Scientist: An arginine near the start of the target chain marks one end of this site. The target is a zinc-ribbon domain-containing protein from Eubacteriales, and the binder is a nanobody.

Target: MSRPMEVIESHECKVLEKYNASLKKQQIAVQQLSDLHWYWVRWSEKHGNTADGIAYCPYCGHKL

Starting nanobody: EVQLVESGGGLVQPGGSLRLSCAASGFTFSRSLMGWFRQAPGQEREFVAWISGSGRNTYYSDSAKGRFTISRDNAKNTVYLQMNSLKPEDTGVYFCAKEWVWIDDGDRTYSWGQGTQVTVSS

Backbone model:
């Protein structure tokens, strides 16, 4: 059962923007959510949103 | 319940300026990333700008960079969009937005305001 989380912060970088521009129906994000942890959030038609906790942006390497 | 109410739209000449406001209620405003989107007739809503809960981090679309400034006043539960050097292509309905991420077989959704019309005409 899906659960809502508020977005607190959104990390933006050029590498992430490039990947999102090519994924019309699949979206990726690097965001701090309401539990104050940072997540790599990925959406797919098959699985909906999936989130994994991270400490660095997997696209540009910035420490979060 | 989340409520977002935009204001400040209007008719302006090219090169002009407008300041949009969004009054927010029904959530902890100071902890929420807030944004502006816009929609021209016949087009999908497009991202304009985001601002973090504290106001320290901002992000702009390519079309907004250098001309638009997003800001917030957490004491007034209000987010703003200062729009300068307006062009006819900026014409559209501008929406204040709060983002939600639904984890475990969910989607990304937005709470929207009713929108405020911005018309830039020569």
């Amino acid at each position: 059962m899906s659960r809502p989380m508020e977005v607190i912060e959104s990390h933006e970088c050029k590498v992430l923007e490039k990947y999102n521009a090519s994924l019309k129906k699949q979206q990726i994000a690097v965001q701090q959510l309401s539990d104050l942890h940072w997540y790599w959030v990925r959406w797919s038609e098959k699985h909906g949103n999936t989130a994994d906790g991270i400490a660095y942006c997997p696209y540009c390497g910035h420490k979060l | 319940e989340v409520q977002l109410v935009e204001s400040g739209g209007g008719l302006v000449q090219p090169g002009g300026s407008l300041r949009l406001s969004c009054a927010a209620s029904g959530f902890t405003f100071s902890r929420s990333l807030m944004g502006w989107f816009r929609q021209a007739p016949g087009q999908e809503r497009e991202f304009v700008a985001w601002i973090s809960g504290s106001g320290r981090n901002t992000y702009y679309s390519d079309s907004a960079k250098g001309r638009f400034t997003i800001s917030r006043d957490n004491a007034k539960n209000t987010v703003y969009l200062q729009m300068n050097s307006l062009k006819p292509e900026d014409t559209g309905v501008y929406f204040c937005a709060k983002e939600w991420v639904w984890i475990d077989d969910g989607d990304r959704t937005y709470s929207w305001g009713q929108g405020t019309q911005v018309t830039v005409s020569s």

Colleague: Every structure and outcome here is a computed prediction, with no experiment behind it. Nanobody numbering is sequential, and each mutant is compared with the reference, the best design so far.

Scientist: Is binding preserved, improved or reduced following N57H/W102D?

Colleague: Improved, in the prediction, so this becomes the reference. In CDR3, Trp102 lay against target Ser2, Arg3 and Pro4. Asp102 keeps that footing, loses a backbone bond to target Asn49, and hydrogen-bonds to Ser2 and the Arg3 backbone. In CDR2, His57 loses asparagine's bond to target Glu9. A short carboxylate plausibly suits the target's terminal loop, though neither mutation is isolated.

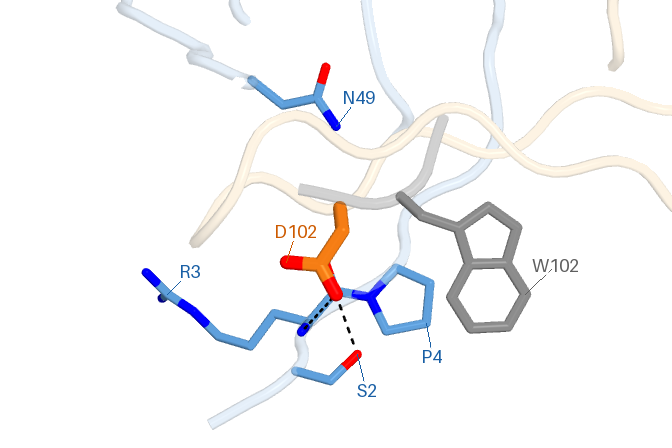
W102D beside target Ser2, Arg3 and Pro4, with the old side chain gray, the new one orange and target residues blue. Dashes in these pictures mark polar contacts in a single prediction; some don't hold up in repeat predictions, and the text doesn't count them.

Scientist: Could you check whether W50H/H57Y gives the target a stronger partner?

Colleague: No, a predicted equivalent, and the reference stays. His50 keeps tryptophan's hydrogen bond to target Glu12 but loses its packing against Ser10. Tyr57, like histidine, only brushes the target.

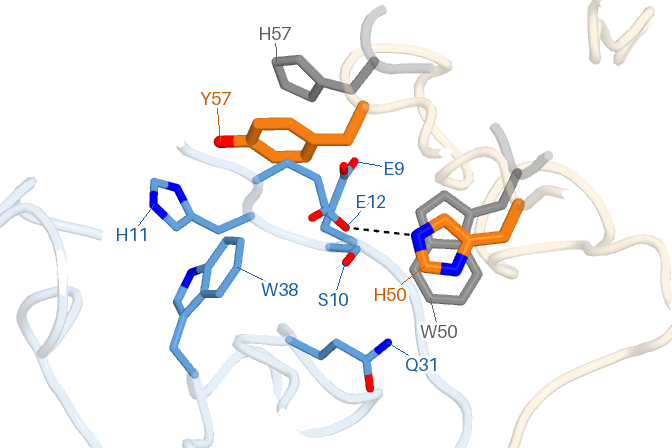
W50H/H57Y near target Glu9, Ser10 and Glu12.

Scientist: Sort W100L/D104H into a bin: stronger binder, weaker binder or no change.

Colleague: Weaker binder, as modelled. Trp100 covers target Pro4, Met5 and Glu6, whereas the smaller leucine reaches only Glu6. Asp104 has a salt bridge to target Arg3, while histidine finds no lasting contact. Either loss could contribute.

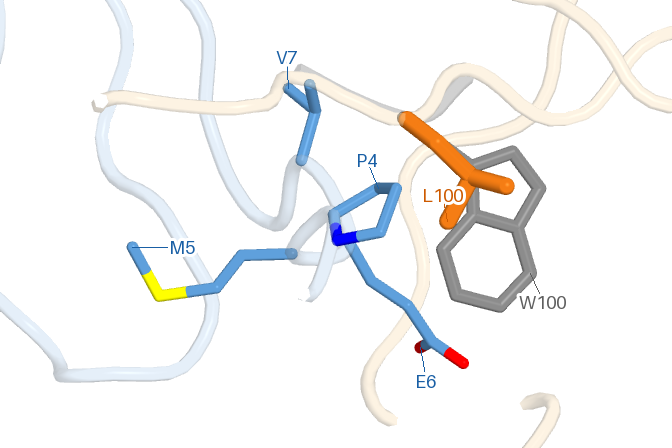
W100L beside target Pro4, Met5 and Glu6.

Scientist: What's the effect of S32R/I103N on binding?

Colleague: Negative, and the predicted drop is large. Ser32 in CDR1 only grazes the target, but Ile103 rests against target Arg3, Met5 and Tyr39. A polar amide may suit that largely greasy patch poorly, though the mutant cannot be placed reliably and Arg32 may share the blame.

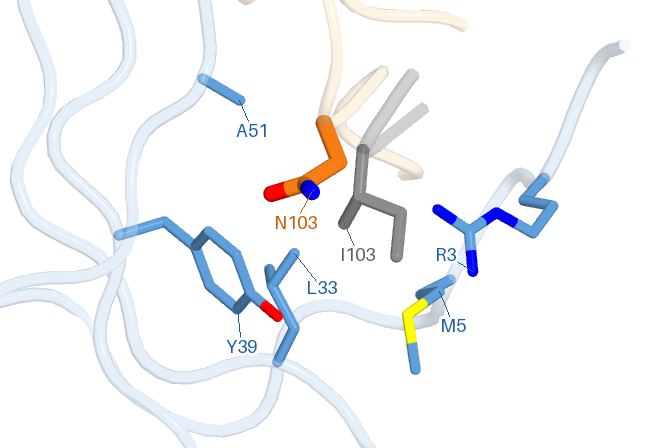
I103N overlaid on the reference pose, near target Arg3, Met5 and Tyr39.

Scientist: Would you expect D102E/D104S to destabilise the complex?

Colleague: Yes, it is predicted to be less stable. Glu102 keeps the charge but loses the hydrogen bonds to target Ser2 and Arg3, perhaps because it is one carbon longer. Ser104 makes no steady contact, and binder Ile103 loses its backbone pairing with Arg3.

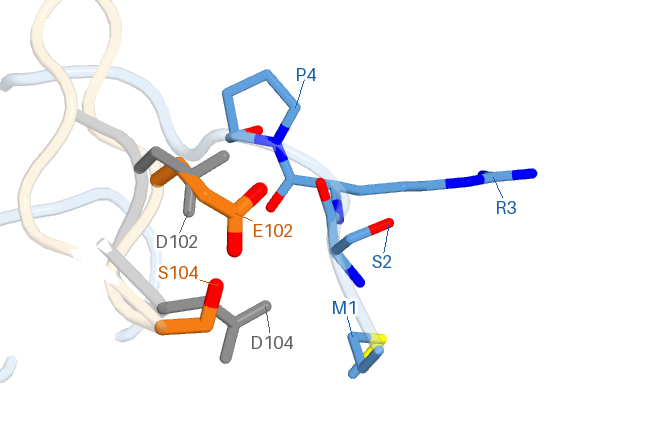
D102E/D104S along target Met1, Ser2, Arg3 and Pro4.

Scientist: Does R31Y/I103L make the binder stickier?

Colleague: No, far less sticky by prediction, with no dependable pose. Arg31 only skims target Ile8 and Ser34. Leucine keeps Ile103's hydrophobicity but branches differently, so shape may matter against target Met5 and Tyr39. An effect of Tyr31 cannot be excluded.

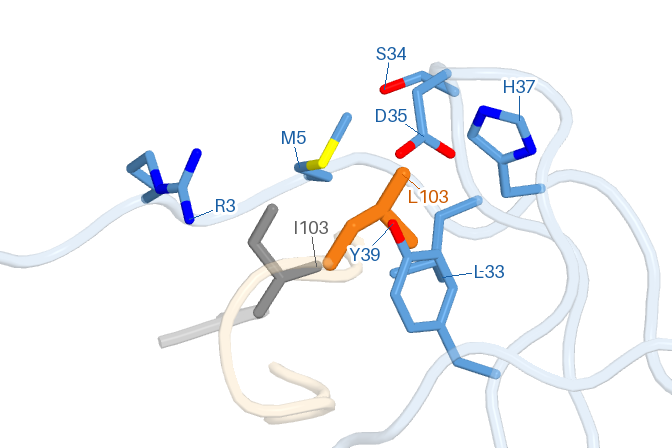
I103L overlaid on the reference pose, near target Met5, Leu33 and Tyr39.

Scientist: Does L33M/E99K preserve, improve or reduce binding?

Colleague: It sharply reduces predicted binding. Binder Leu33 lies along target Val7 through Ser10, while Glu99 pairs backbones with Val7 and hydrogen-bonds to target Gln31. Reversing that charge might disturb the arrangement, but the mutant's placement is too uncertain to show how.

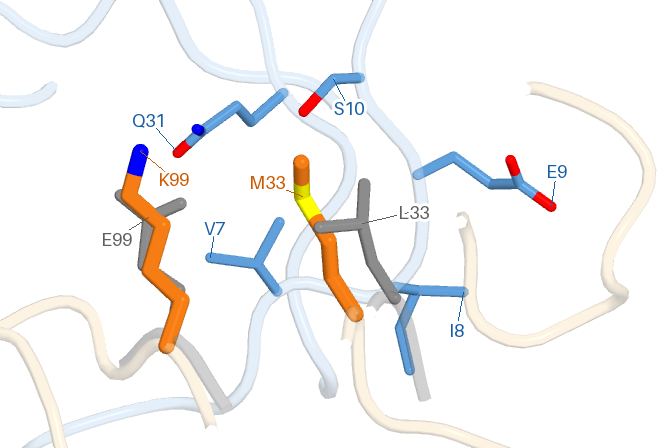
L33M/E99K near target Val7, Ser10 and Gln31.

Scientist: Does L33M/D104Y give the target a stronger partner than the reference?

Colleague: No, an equivalent one in the model, so it is not kept. Met33 reproduces leucine's contacts, which points to Lys99 as the likelier problem in the previous mutant. Tyr104 trades the salt bridge with target Arg3 for packing against Ser2, suggesting that the bridge is replaceable.

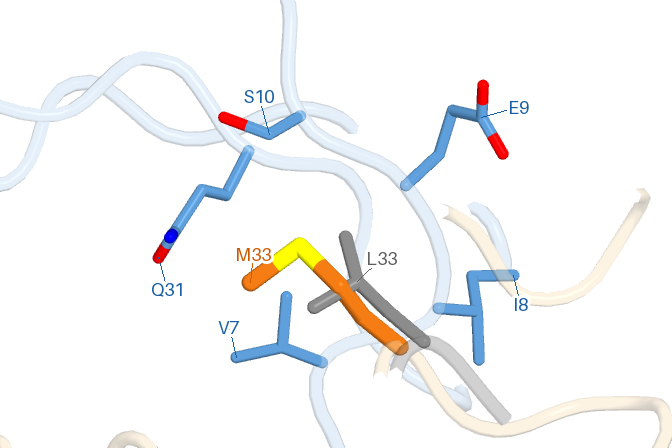
L33M along target Val7, Ile8, Glu9 and Ser10.

Scientist: Which bin for D102Y alone: stronger, weaker or no change?

Colleague: A weaker binder, as computed. Tyrosine still leans on target Arg3 and Pro4 but lacks aspartate's hydrogen bonds, and neighbouring Ile103 loses its backbone pairing with Arg3. This single change supports the idea that aspartate helps hold the target's loop against CDR3.

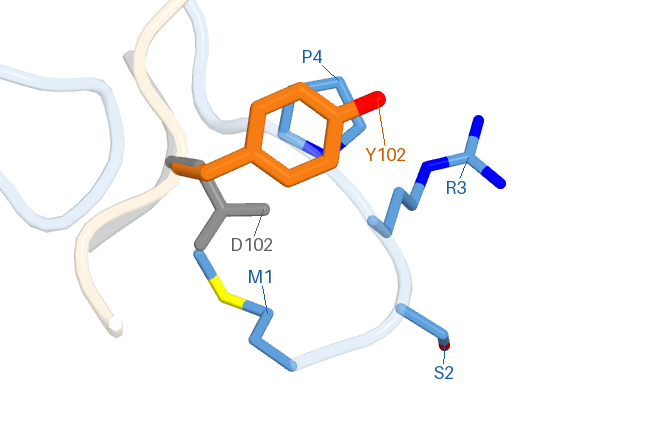
D102Y beside target Ser2, Arg3 and Pro4.

Scientist: How does E99H/W100Y affect binding?

Colleague: Negatively, by a wide predicted margin. The reference uses Glu99 against target Val7 and Gln31, and Trp100 across target Pro4 to Glu6. No trustworthy pose emerges for the replacements. Both mutants lacking Glu99 fare badly, although each carries another mutation.

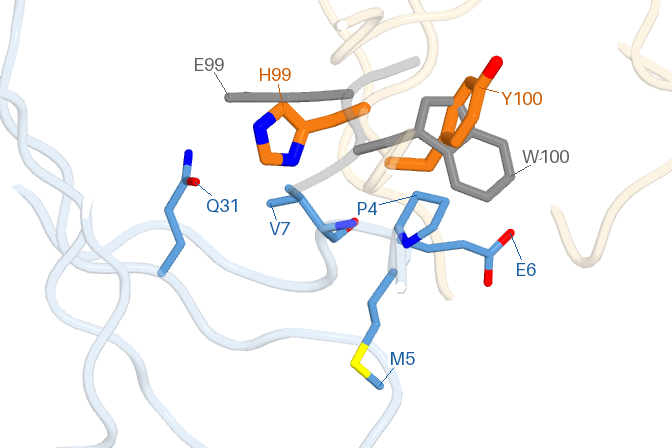
E99H/W100Y overlaid on the reference pose, near target Pro4, Glu6, Val7 and Gln31.

Scientist: Would you expect G106V/R108Q to destabilise the complex?

Colleague: Yes, severely, according to the prediction, which settles on no clear arrangement. Gly106 sits lightly by target Asn49, Thr50 and Ala51, and Arg108 rests on target Val41. Valine may restrict a bend that glycine allows, or the shorter glutamine may lose packing.

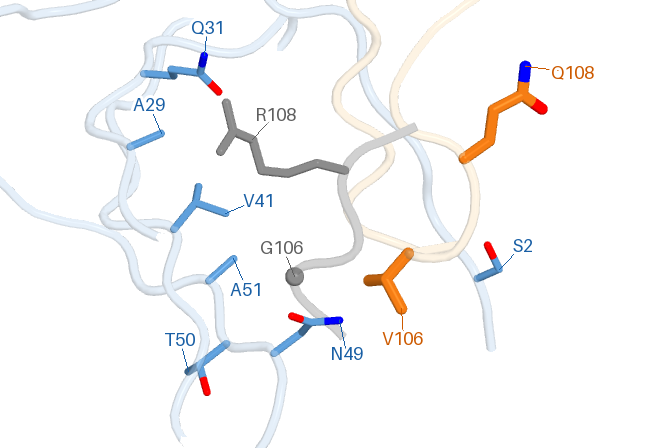
G106V/R108Q overlaid on the reference pose, near target Val41, Asn49 and Ala51.

Scientist: Is the binder stickier with K98T?

Colleague: No, it is expected to be much less sticky. Lys98 lies against target Glu6 and forms a salt bridge with it. Threonine is short and uncharged, so losing that pairing is the likely cause, although the mutant's own contacts are unresolved.

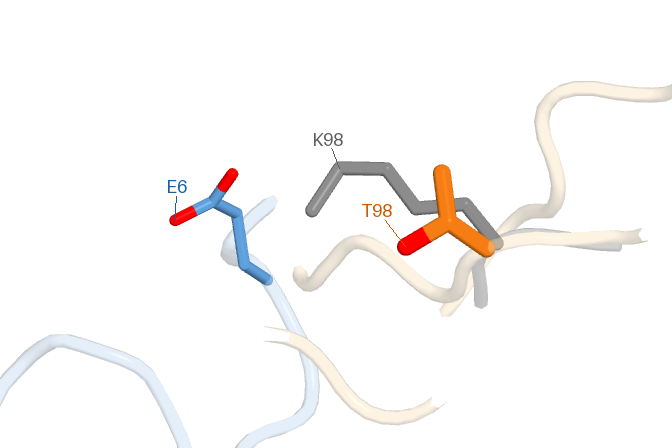
K98T overlaid on the reference pose, beside target Glu6.

Scientist: Is binding preserved, improved or reduced following D105N?

Colleague: Improved, as predicted, and Asn105 joins the reference. Both side chains only graze target Asn49 and Thr50. The mutation removes a negative charge from an acidic stretch of CDR3, but the contacts do not explain the gain.

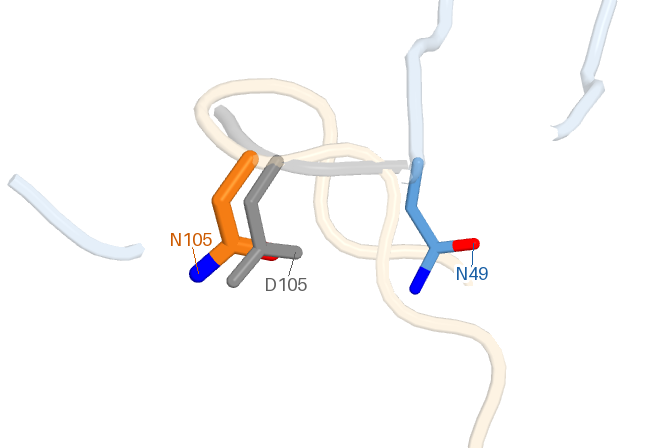
D105N beside target Asn49.

Scientist: Could you check whether Y59F/D102Y makes a stronger partner?

Colleague: No, a far weaker one by computation. Phe59 keeps tyrosine's packing against target Glu12 and Glu17. Tyr102 again lacks aspartate's hydrogen bonds, and binder Ile103 and Asp104 lose theirs to the target's Arg3 backbone. That resembles D102Y alone, though Phe59 may contribute to the larger drop.

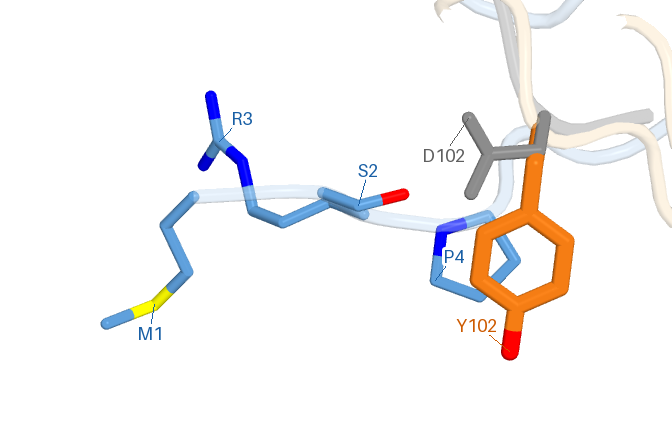
D102Y near target Met1, Ser2, Arg3 and Pro4.

Scientist: Where does Y59R/I103D fall: stronger, weaker or no change?

Colleague: A much weaker binder, in the prediction. Asp103 still touches target Met5 and Tyr39, but loses the backbone pairing with Arg3 and brings its charge near target Asp35, which probably repels it. Arg59 also gives up tyrosine's packing against target Glu12 and Glu17.

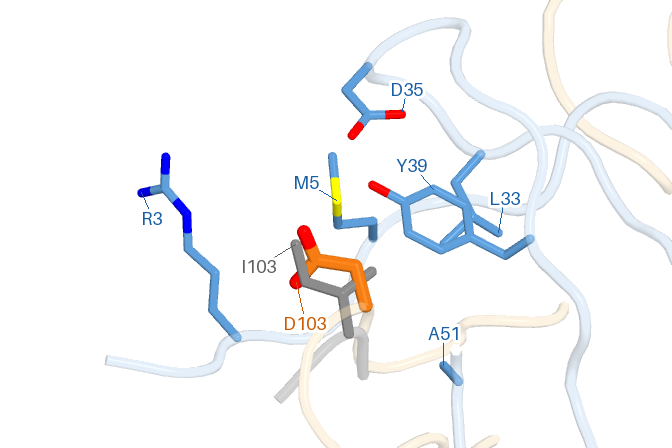
I103D among target Arg3, Met5, Asp35 and Tyr39.

Scientist: What's the effect of H57N/Y59H?

Colleague: Positive for predicted binding, so both are kept. His57 does hydrogen-bond to target Glu9 in the current reference, and the restored asparagine adds packing to that bond. His59 holds target Glu12 but leaves Glu17. Meanwhile binder Trp50 settles against target Ser10 and Glu12, and binder Arg31 gains a salt bridge to target Glu6. The smaller side chains may permit a closer fit, but neither can be credited alone.

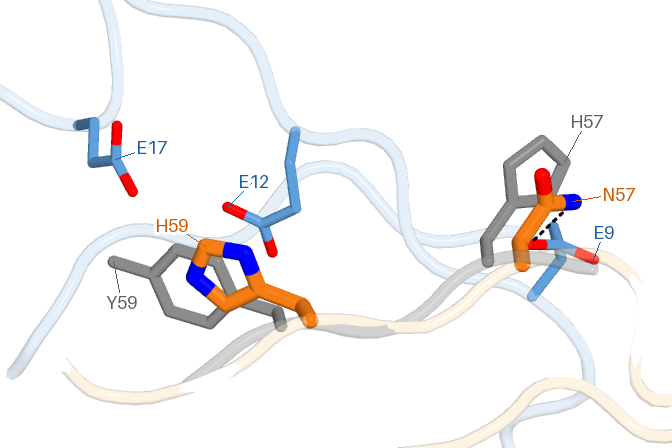
H57N/Y59H near target Glu9, Glu12 and Glu17.

Scientist: Which design ranks best overall?

Colleague: That one, which differs from the start by Y59H/W102D/D105N. It is predicted to bind far better than the start, with a confidently modelled interface.

Final nanobody: EVQLVESGGGLVQPGGSLRLSCAASGFTFSRSLMGWFRQAPGQEREFVAWISGSGRNTHYSDSAKGRFTISRDNAKNTVYLQMNSLKPEDTGVYFCAKEWVDIDNGDRTYSWGQGTQVTVSS

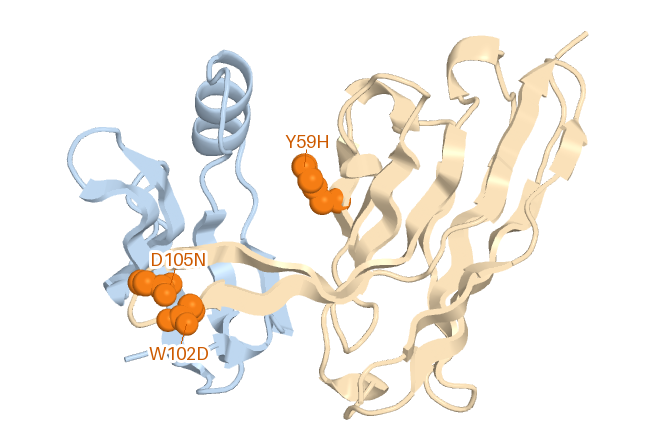
The whole final complex, with the target pale blue, the binder pale orange and the Y59H/W102D/D105N side chains as orange spheres.

Scientist: So what does this target want from a binder?

Colleague: The predictions favor a CDR3 that runs along the target's first residues, with binder Glu99, Val101 and Ile103 pairing backbones with target Val7, Met5 and Arg3. Single mutations give the clearest side-chain preferences: a long, positive Lys98 facing target Glu6, a short Asp102 hydrogen-bonding to target Ser2 and Arg3, and neutral asparagine over aspartate at binder position 105.

Paired mutations suggest, less firmly, keeping Glu99 for target Gln31, a broad ring at Trp100, isoleucine at 103 against target Met5 and Tyr39, and Gly106 with Arg108. In CDR2, they favor Asn57 and His59 together, facing target Glu9 and Glu12. Binder positions 33, 50 and 104 appear to tolerate some substitutions.

The predictions argue against threonine at binder position 98, longer or aromatic side chains at 102, and polar or acidic ones at 103. Even conservative swaps at 102 and 103 appear only in lower-ranked mutants, so shape seems to matter there alongside chemistry.